Engineer: How does a nanobody recognize a surface where greasy side chains lie among acidic ones, whose charges are costly to take out of water? The target is a TusA family sulfurtransferase from a Desulfurococcaceae archaeon.

Target sequence: MVSEQVFDLRLNRIGGCTGDPVLRLLTLINEGLGDFKIIAQEKVLPPEVLQAILKKKGYRMEILGEEEGDALLIRIYK

Starting nanobody: QVQLVESGGGLVQPGRSLRLSCAASGYTVSSYRSAWYRQAPGKQRELVASIFPGGFPYYADSVKGRFTISRDNGKNTVYLQMNSLKPEDTAVYYCNVGGGKYWGQGTQVTVSS

A model of the two together, with the target as the first chain:
Amino acid sequence: MVSEQVFDLRLNRIGGCTGDPVLRLLTLINEGLGDFKIIAQEKVLPPEVLQAILKKKGYRMEILGEEEGDALLIRIYK
Amino acid sequence: QVQLVESGGGLVQPGRSLRLSCAASGYTVSSYRSAWYRQAPGKQRELVASIFPGGFPYYADSVKGRFTISRDNGKNTVYLQMNSLKPEDTAVYYCNVGGGKYWGQGTQVTVSS
């Protein structure tokens, strides 16, 4: 699908049902999204952990900028 | 009060190197991510490199293999080693620390014959 979606994975922004951004990220990947963006807090989803997960799944990441709450806007793509 | 002093910019020929420094006071650079951004005339500011509290580096594709970000915690300073400079690297370079909160005044890098 060609729609670029931004998924906000900051704590208190996940809808209150989960506090684990890694599980939400894995769900997005398992849904087969090929090029999408996330907003993630570096203290909660460290970039080195994110990069390791993405590498195992065949994805790359591009840090696009910063967001409120000590967060990063990150593009995830194949 | 946080103060940032950027230095190391200048005019150099293509293929040469420069080392940028960002010395911080009133703030511990190792506690949050630090970054270098750049802005060429008429263009949007873009991220060049980041270094995270644990020392993990991130680089924009345009500079991978040529630039190296580093940190000296004893001197409370962030560096950008810029090798194999190209005319496309010409820009004002800004130090950004404190997880995005603090910006330096910028240092000009000009790569030209």

Analyst: All structures and binding changes here are predictions, with nothing measured in a lab. Numbering runs sequentially along each chain, without an antibody scheme. Each design is compared with the template, meaning the best design so far.

Engineer: Binder Y32, in CDR1, grazes target K43. What comes of Y to H at position 32?

Analyst: The substitution is computed to be favorable and enters the template. H32 lightly contacts target K43 and D70, while binder R33 gains a salt bridge to D70. The smaller ring may let that charged pair approach.

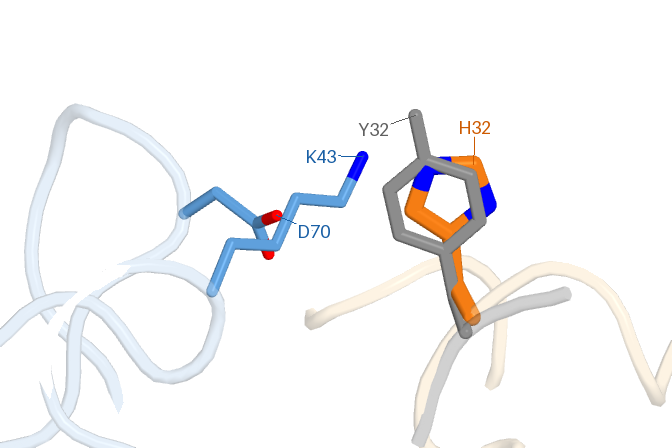
Y to H at position 32, with the old side chain gray, the new one orange, and target K43 and D70 blue. These views use one predicted model apiece and draw its polar contacts as dashes; the discussion ignores those that don't recur across predictions.

Engineer: In CDR2, F52 rests against target E42, P47 and L72. What about F to Y at position 52?

Analyst: That is computed to be strongly unfavorable, and no reliable binding arrangement emerges. The added hydroxyl may crowd the patch or be buried without a partner.

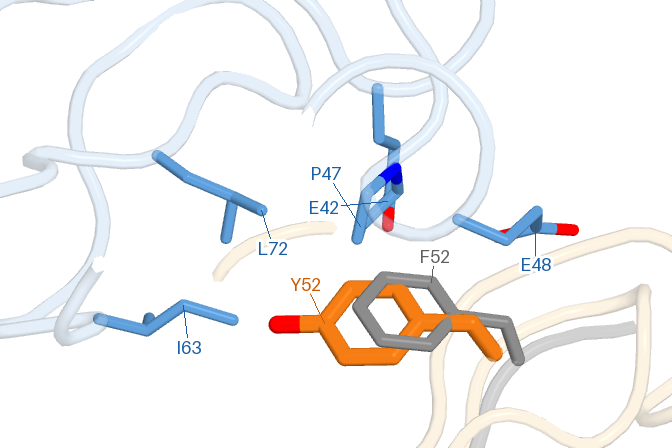
Y replacing F at position 52, with target E42, P47, E48, I63 and L72.

Engineer: G99 in CDR3 only brushes target E66 and D70. How does G to R at position 99 fare?

Analyst: It is computed to be unfavorable, so glycine stays. The arginine lies against target D70 and forms a salt bridge with it, but also approaches the positive target K43, and binder Y37 loses its hydrogen bond to target E66. Those costs plausibly outweigh the new pairing.

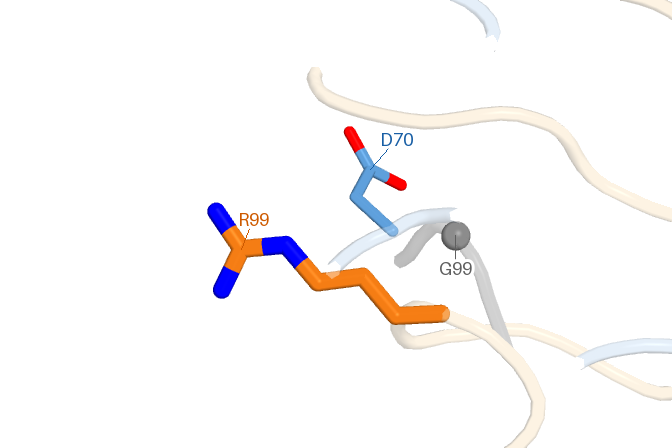
G to R at position 99, beside target D70.

Engineer: Y58 in CDR2 contacts target M61, E62 and I63 and hydrogen-bonds to the I63 backbone. What follows from Y to A at position 58?

Analyst: This design is computed to be favorable and becomes the template. A58 touches only target I63, but binder L47, F56 and R33 gain packing against target L64, M61 and E66, respectively. R33 also gives up its packing with target E42 and its bridge to D70. Removing the ring may let the surrounding surfaces settle together.

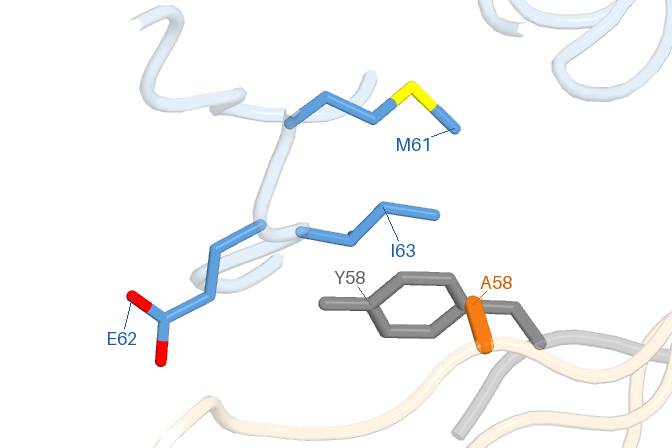
Y to A at position 58, with target M61, E62 and I63.

Engineer: S34 in CDR1 has no lasting contact with the target. And S to N at position 34?

Analyst: The computed effect is about neutral, and the template keeps serine. N34 makes no consistent contact either. The backbones of binder G99 and G100 gain hydrogen bonds to target E66, without an evident net benefit.

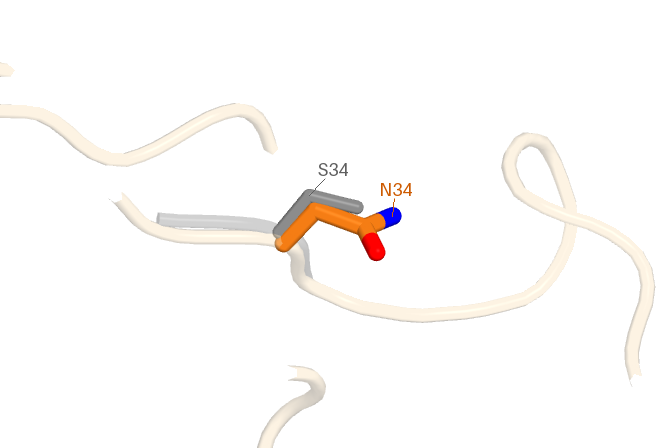
S to N at position 34, with no target residue near enough to draw.

Engineer: R33 in CDR1 lies against target E66 and L72, forming a salt bridge with E66. What does R to N at position 33 do?

Analyst: It is computed to be highly unfavorable, leaving the binder's placement uncertain. Short, neutral asparagine presumably replaces neither the reach nor the charge of arginine.

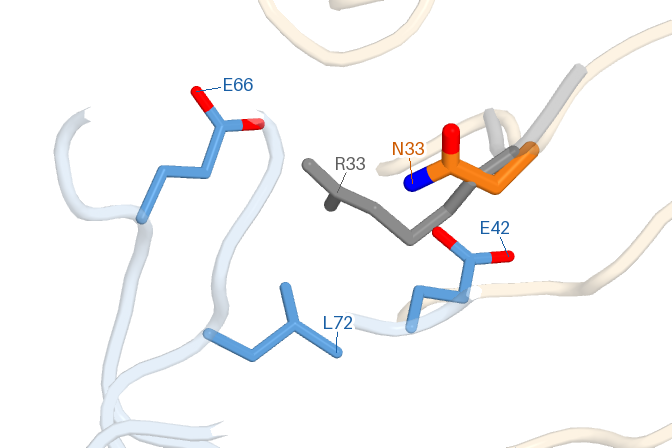
R to N at position 33, laid onto the earlier pose, with target E42, E66 and L72.

Engineer: G54 in CDR2 makes no regular target contact. How about G to S at position 54?

Analyst: Serine is computed to be favorable and is carried forward. It hydrogen-bonds to target E48, on a helix. A small hydroxyl seems able to reach that carboxylate without disturbing the loop.

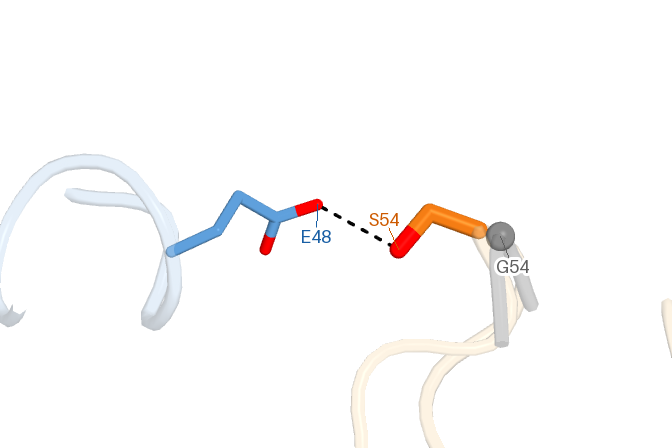
G to S at position 54, beside target E48.

Engineer: G100 in CDR3 skims target E66. What happens with G to R at position 100?

Analyst: Predicted binding is essentially unchanged, so the template stands. Arginine leans on target E66 without forming a salt bridge. Opposite charges can be neighbors and still bring no clear gain.

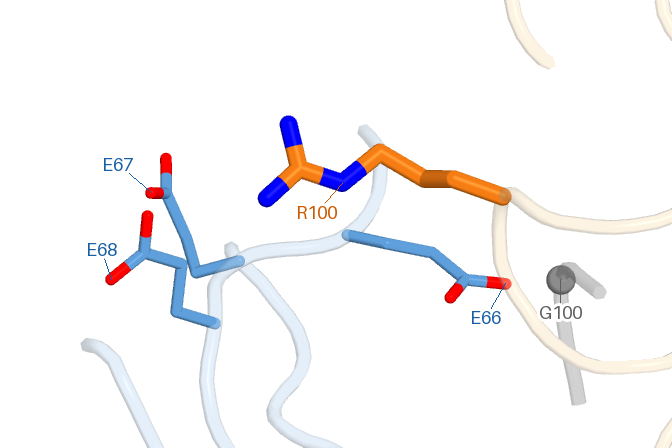
G to R at position 100, with target E66, E67 and E68.

Engineer: Binder S54 has its hydrogen bond to target E48. What of S to F at position 54?

Analyst: The computed result is very unfavorable, with no dependable model of the complex. Phenylalanine cannot donate that bond, and its bulky nonpolar ring probably fits poorly beside the carboxylate.

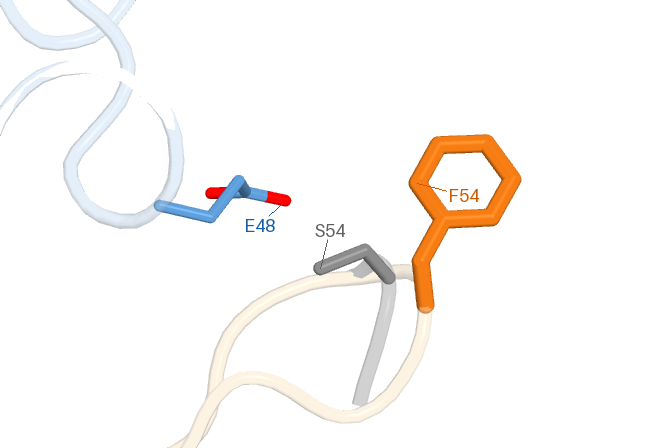
S to F at position 54, laid onto the earlier pose, with target E48.

Engineer: Binder F52 now sits against target E42, P47, I63 and L72. How does F to I at position 52 compare?

Analyst: Isoleucine is computed to be strongly unfavorable, and the binder cannot be placed with confidence. Hydrophobicity alone appears insufficient, since a branched chain may not cover this patch as a flat ring does.

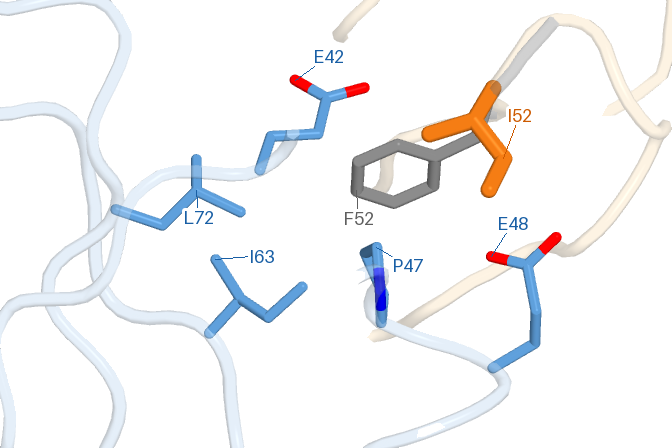
F to I at position 52, laid onto the earlier pose, with target E42, P47, E48, I63 and L72.

Engineer: F56 in CDR2 covers the target's helical residues P47, E48 and Q51. What about F to K at position 56?

Analyst: This is computed to be markedly unfavorable, and the bound geometry is unresolved. Lysine could in principle pair with target E48, but the helix seems to need a broad packing surface more.

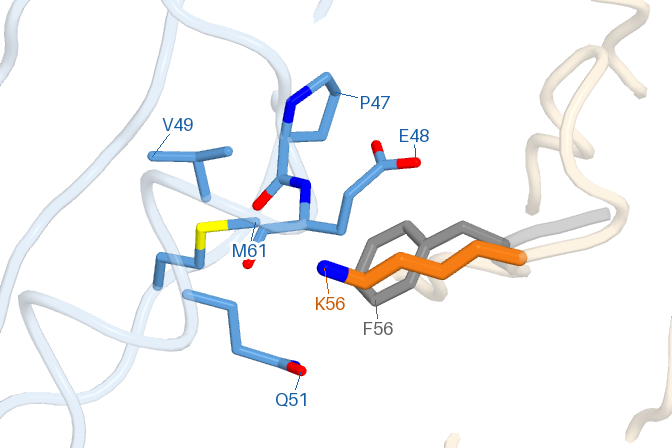
F to K at position 56, laid onto the earlier pose, with target P47, E48, V49, Q51 and M61.

Engineer: Take F to L at position 52 together with N to D at position 96. Binder F52 meets target E42, P47, I63 and L72, while N96 in CDR3 just reaches target E66.

Analyst: The pair is computed to be highly unfavorable and yields no trustworthy arrangement. Leucine may underfill the patch, and aspartate may repel target E66, but their effects cannot be separated.

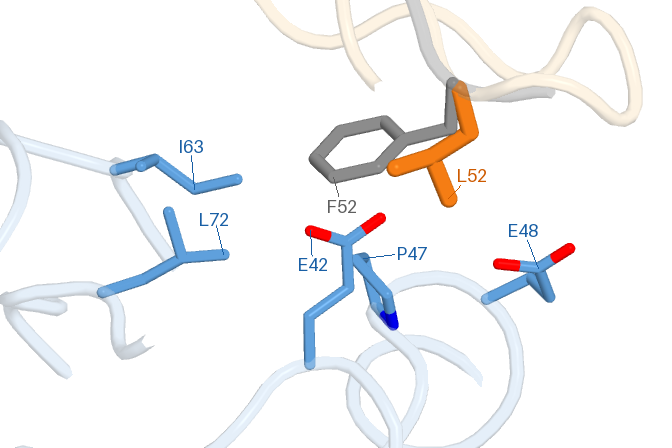
F to L at position 52, laid onto the earlier pose, with target E42, P47, E48, I63 and L72.

Engineer: In the current template, binder R33 forms salt bridges with target E42 and E66 and rests on E66 and L72. What does R to N at position 33 do here?

Analyst: It is computed to be unfavorable, so arginine remains. N33 and binder H32 both contact and hydrogen-bond to target D70, and binder Y37 bonds to target E66. However, binder F52 loses target I63, and S54 loses its bond to target E48. The new contacts apparently cannot repay these losses and the missing salt bridges.

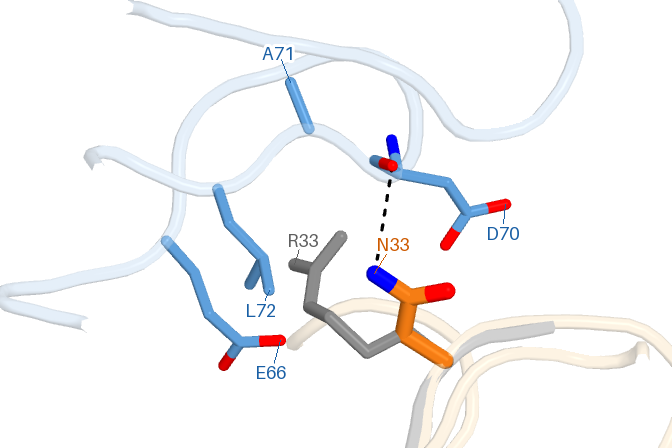
R to N at position 33, the old binder laid onto the new pose, with target E66, D70, A71 and L72.

Engineer: Binder F56 contacts target P47, E48 and Q51, and binder A58 contacts target I63. What about F to N at position 56 plus A to N at position 58?

Analyst: Together they are computed to be very unfavorable, with no convincing placement. Polar amides probably suit these packing sites poorly, though neither substitution can be blamed alone.

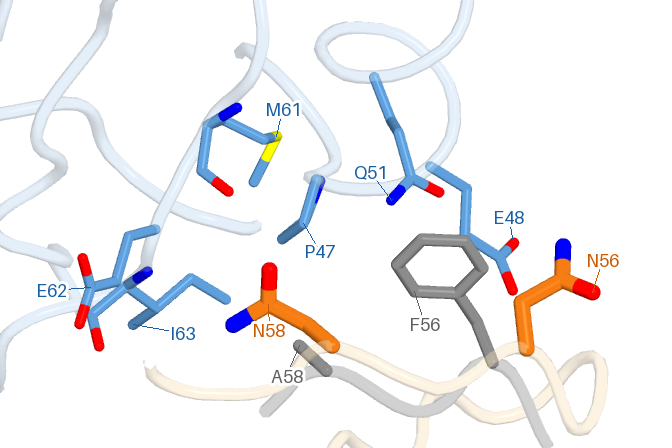
F to N at position 56 and A to N at position 58, with target P47, E48, Q51, M61, E62 and I63.

Engineer: Binder N96 has a glancing contact with target E66. And N to S at position 96?

Analyst: That is computed to be roughly neutral and is not kept. Serine has no persistent target contact, suggesting the original touch contributes little.

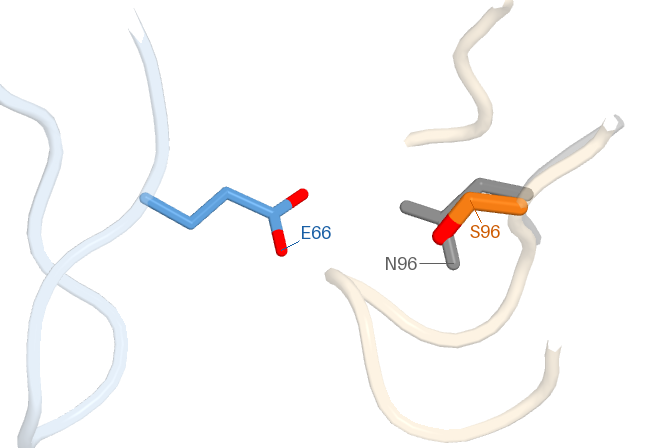
N to S at position 96, with target E66.

Engineer: P53 in CDR2 grazes target E42. How does P to F at position 53 turn out?

Analyst: Phenylalanine is computed to be strongly unfavorable. It also only grazes target E42, so the contacts offer no explanation. Proline's rigidity may help shape the loop.

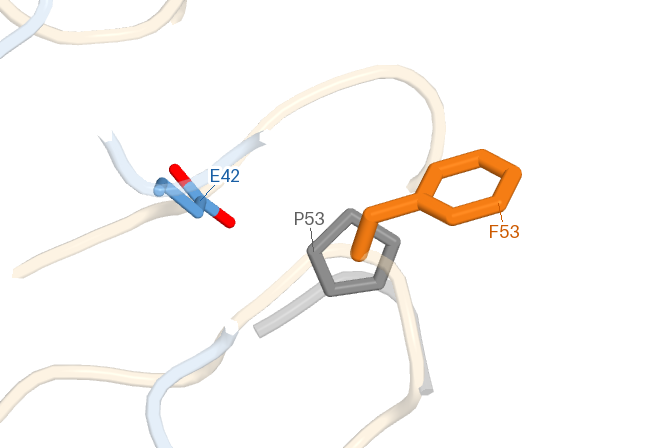
P to F at position 53, beside target E42.

Engineer: Neither binder S34 nor G98, in CDR3, holds a steady target contact. What comes of S to N at position 34 with G to S at position 98?

Analyst: The combination is computed to be favorable, and both join the template. N34 still has no regular contact, S98 brushes target E66, and the binder's G99 backbone gains a hydrogen bond to E66. CDR3 may be better seated. That bond also appears with N34 alone, a neutral substitution on an earlier template, so it is an incomplete explanation, and no design isolates S98.

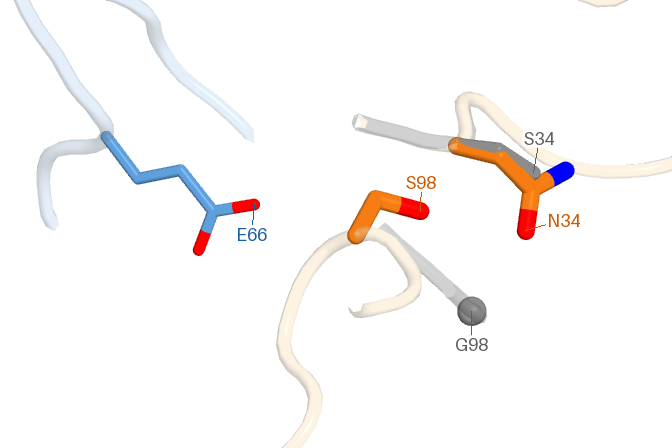
G to S at position 98 and S to N at position 34, the old binder laid onto the new pose, with target E66.

Engineer: Binder R33 lies against target E42, E66 and L72, pairing with both glutamates. What about R to T at position 33?

Analyst: It is computed to be highly unfavorable, and the binder sits differently. T33 makes a backbone-to-backbone hydrogen bond with target K43, bonds to the backbone of target V44 and touches target P46. Losing the salt bridges likely removes an anchor for the earlier orientation.

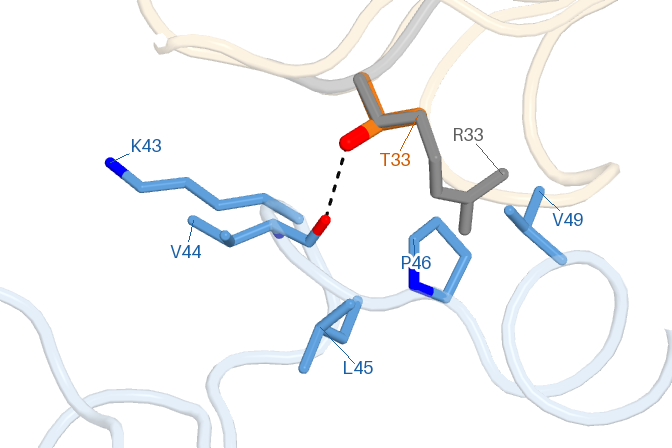
R to T at position 33, the old binder laid onto the new pose, with target K43, V44, L45, P46 and V49.

Engineer: Which design is best overall?

Analyst: The one carrying H32, N34, S54, A58 and S98. It is computed to be far more favorable than the start, with a confidently predicted interface.

Final nanobody: QVQLVESGGGLVQPGRSLRLSCAASGYTVSSHRNAWYRQAPGKQRELVASIFPSGFPAYADSVKGRFTISRDNGKNTVYLQMNSLKPEDTAVYYCNVSGGKYWGQGTQVTVSS

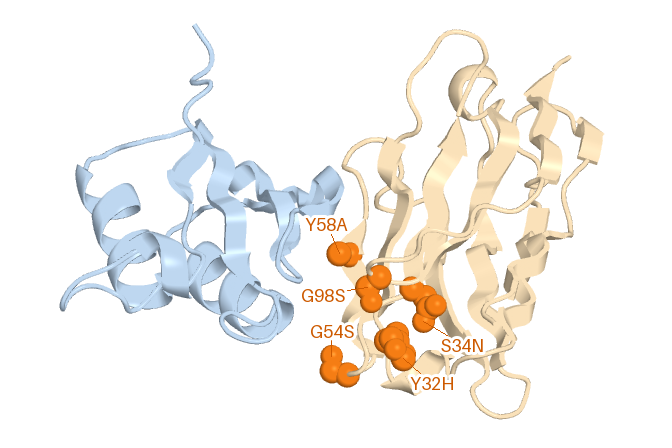
The whole final complex, target pale blue and binder pale orange, with side chains that differ from the start as orange spheres.

Engineer: So what does this target want from a binder?

Analyst: The predictions favor a long, positive side chain at binder position 33, where arginine pairs with target E42 and E66. They favor phenylalanine at 52, against target E42, P47, I63 and L72, and at 56, against the helix. Nearby they prefer proline at 53, a small hydrogen-bond donor at 54 for target E48, and compact alanine at 58 on target I63.

Around that core, the binder's G99 backbone bonds to target E66, and framework L47 covers target I63 and L64. Binder K64 bonds to the backbone of target M61, and binder D61 bonds to target E62 and Y77, despite sharing E62's charge.

The predictions argue against short, neutral residues at binder position 33, a hydroxyl or branched chain at 52, bulky rings at 53 or 54, lysine at 56 and arginine at 99. Even on this acidic surface, none of the added positive charges improves predicted binding.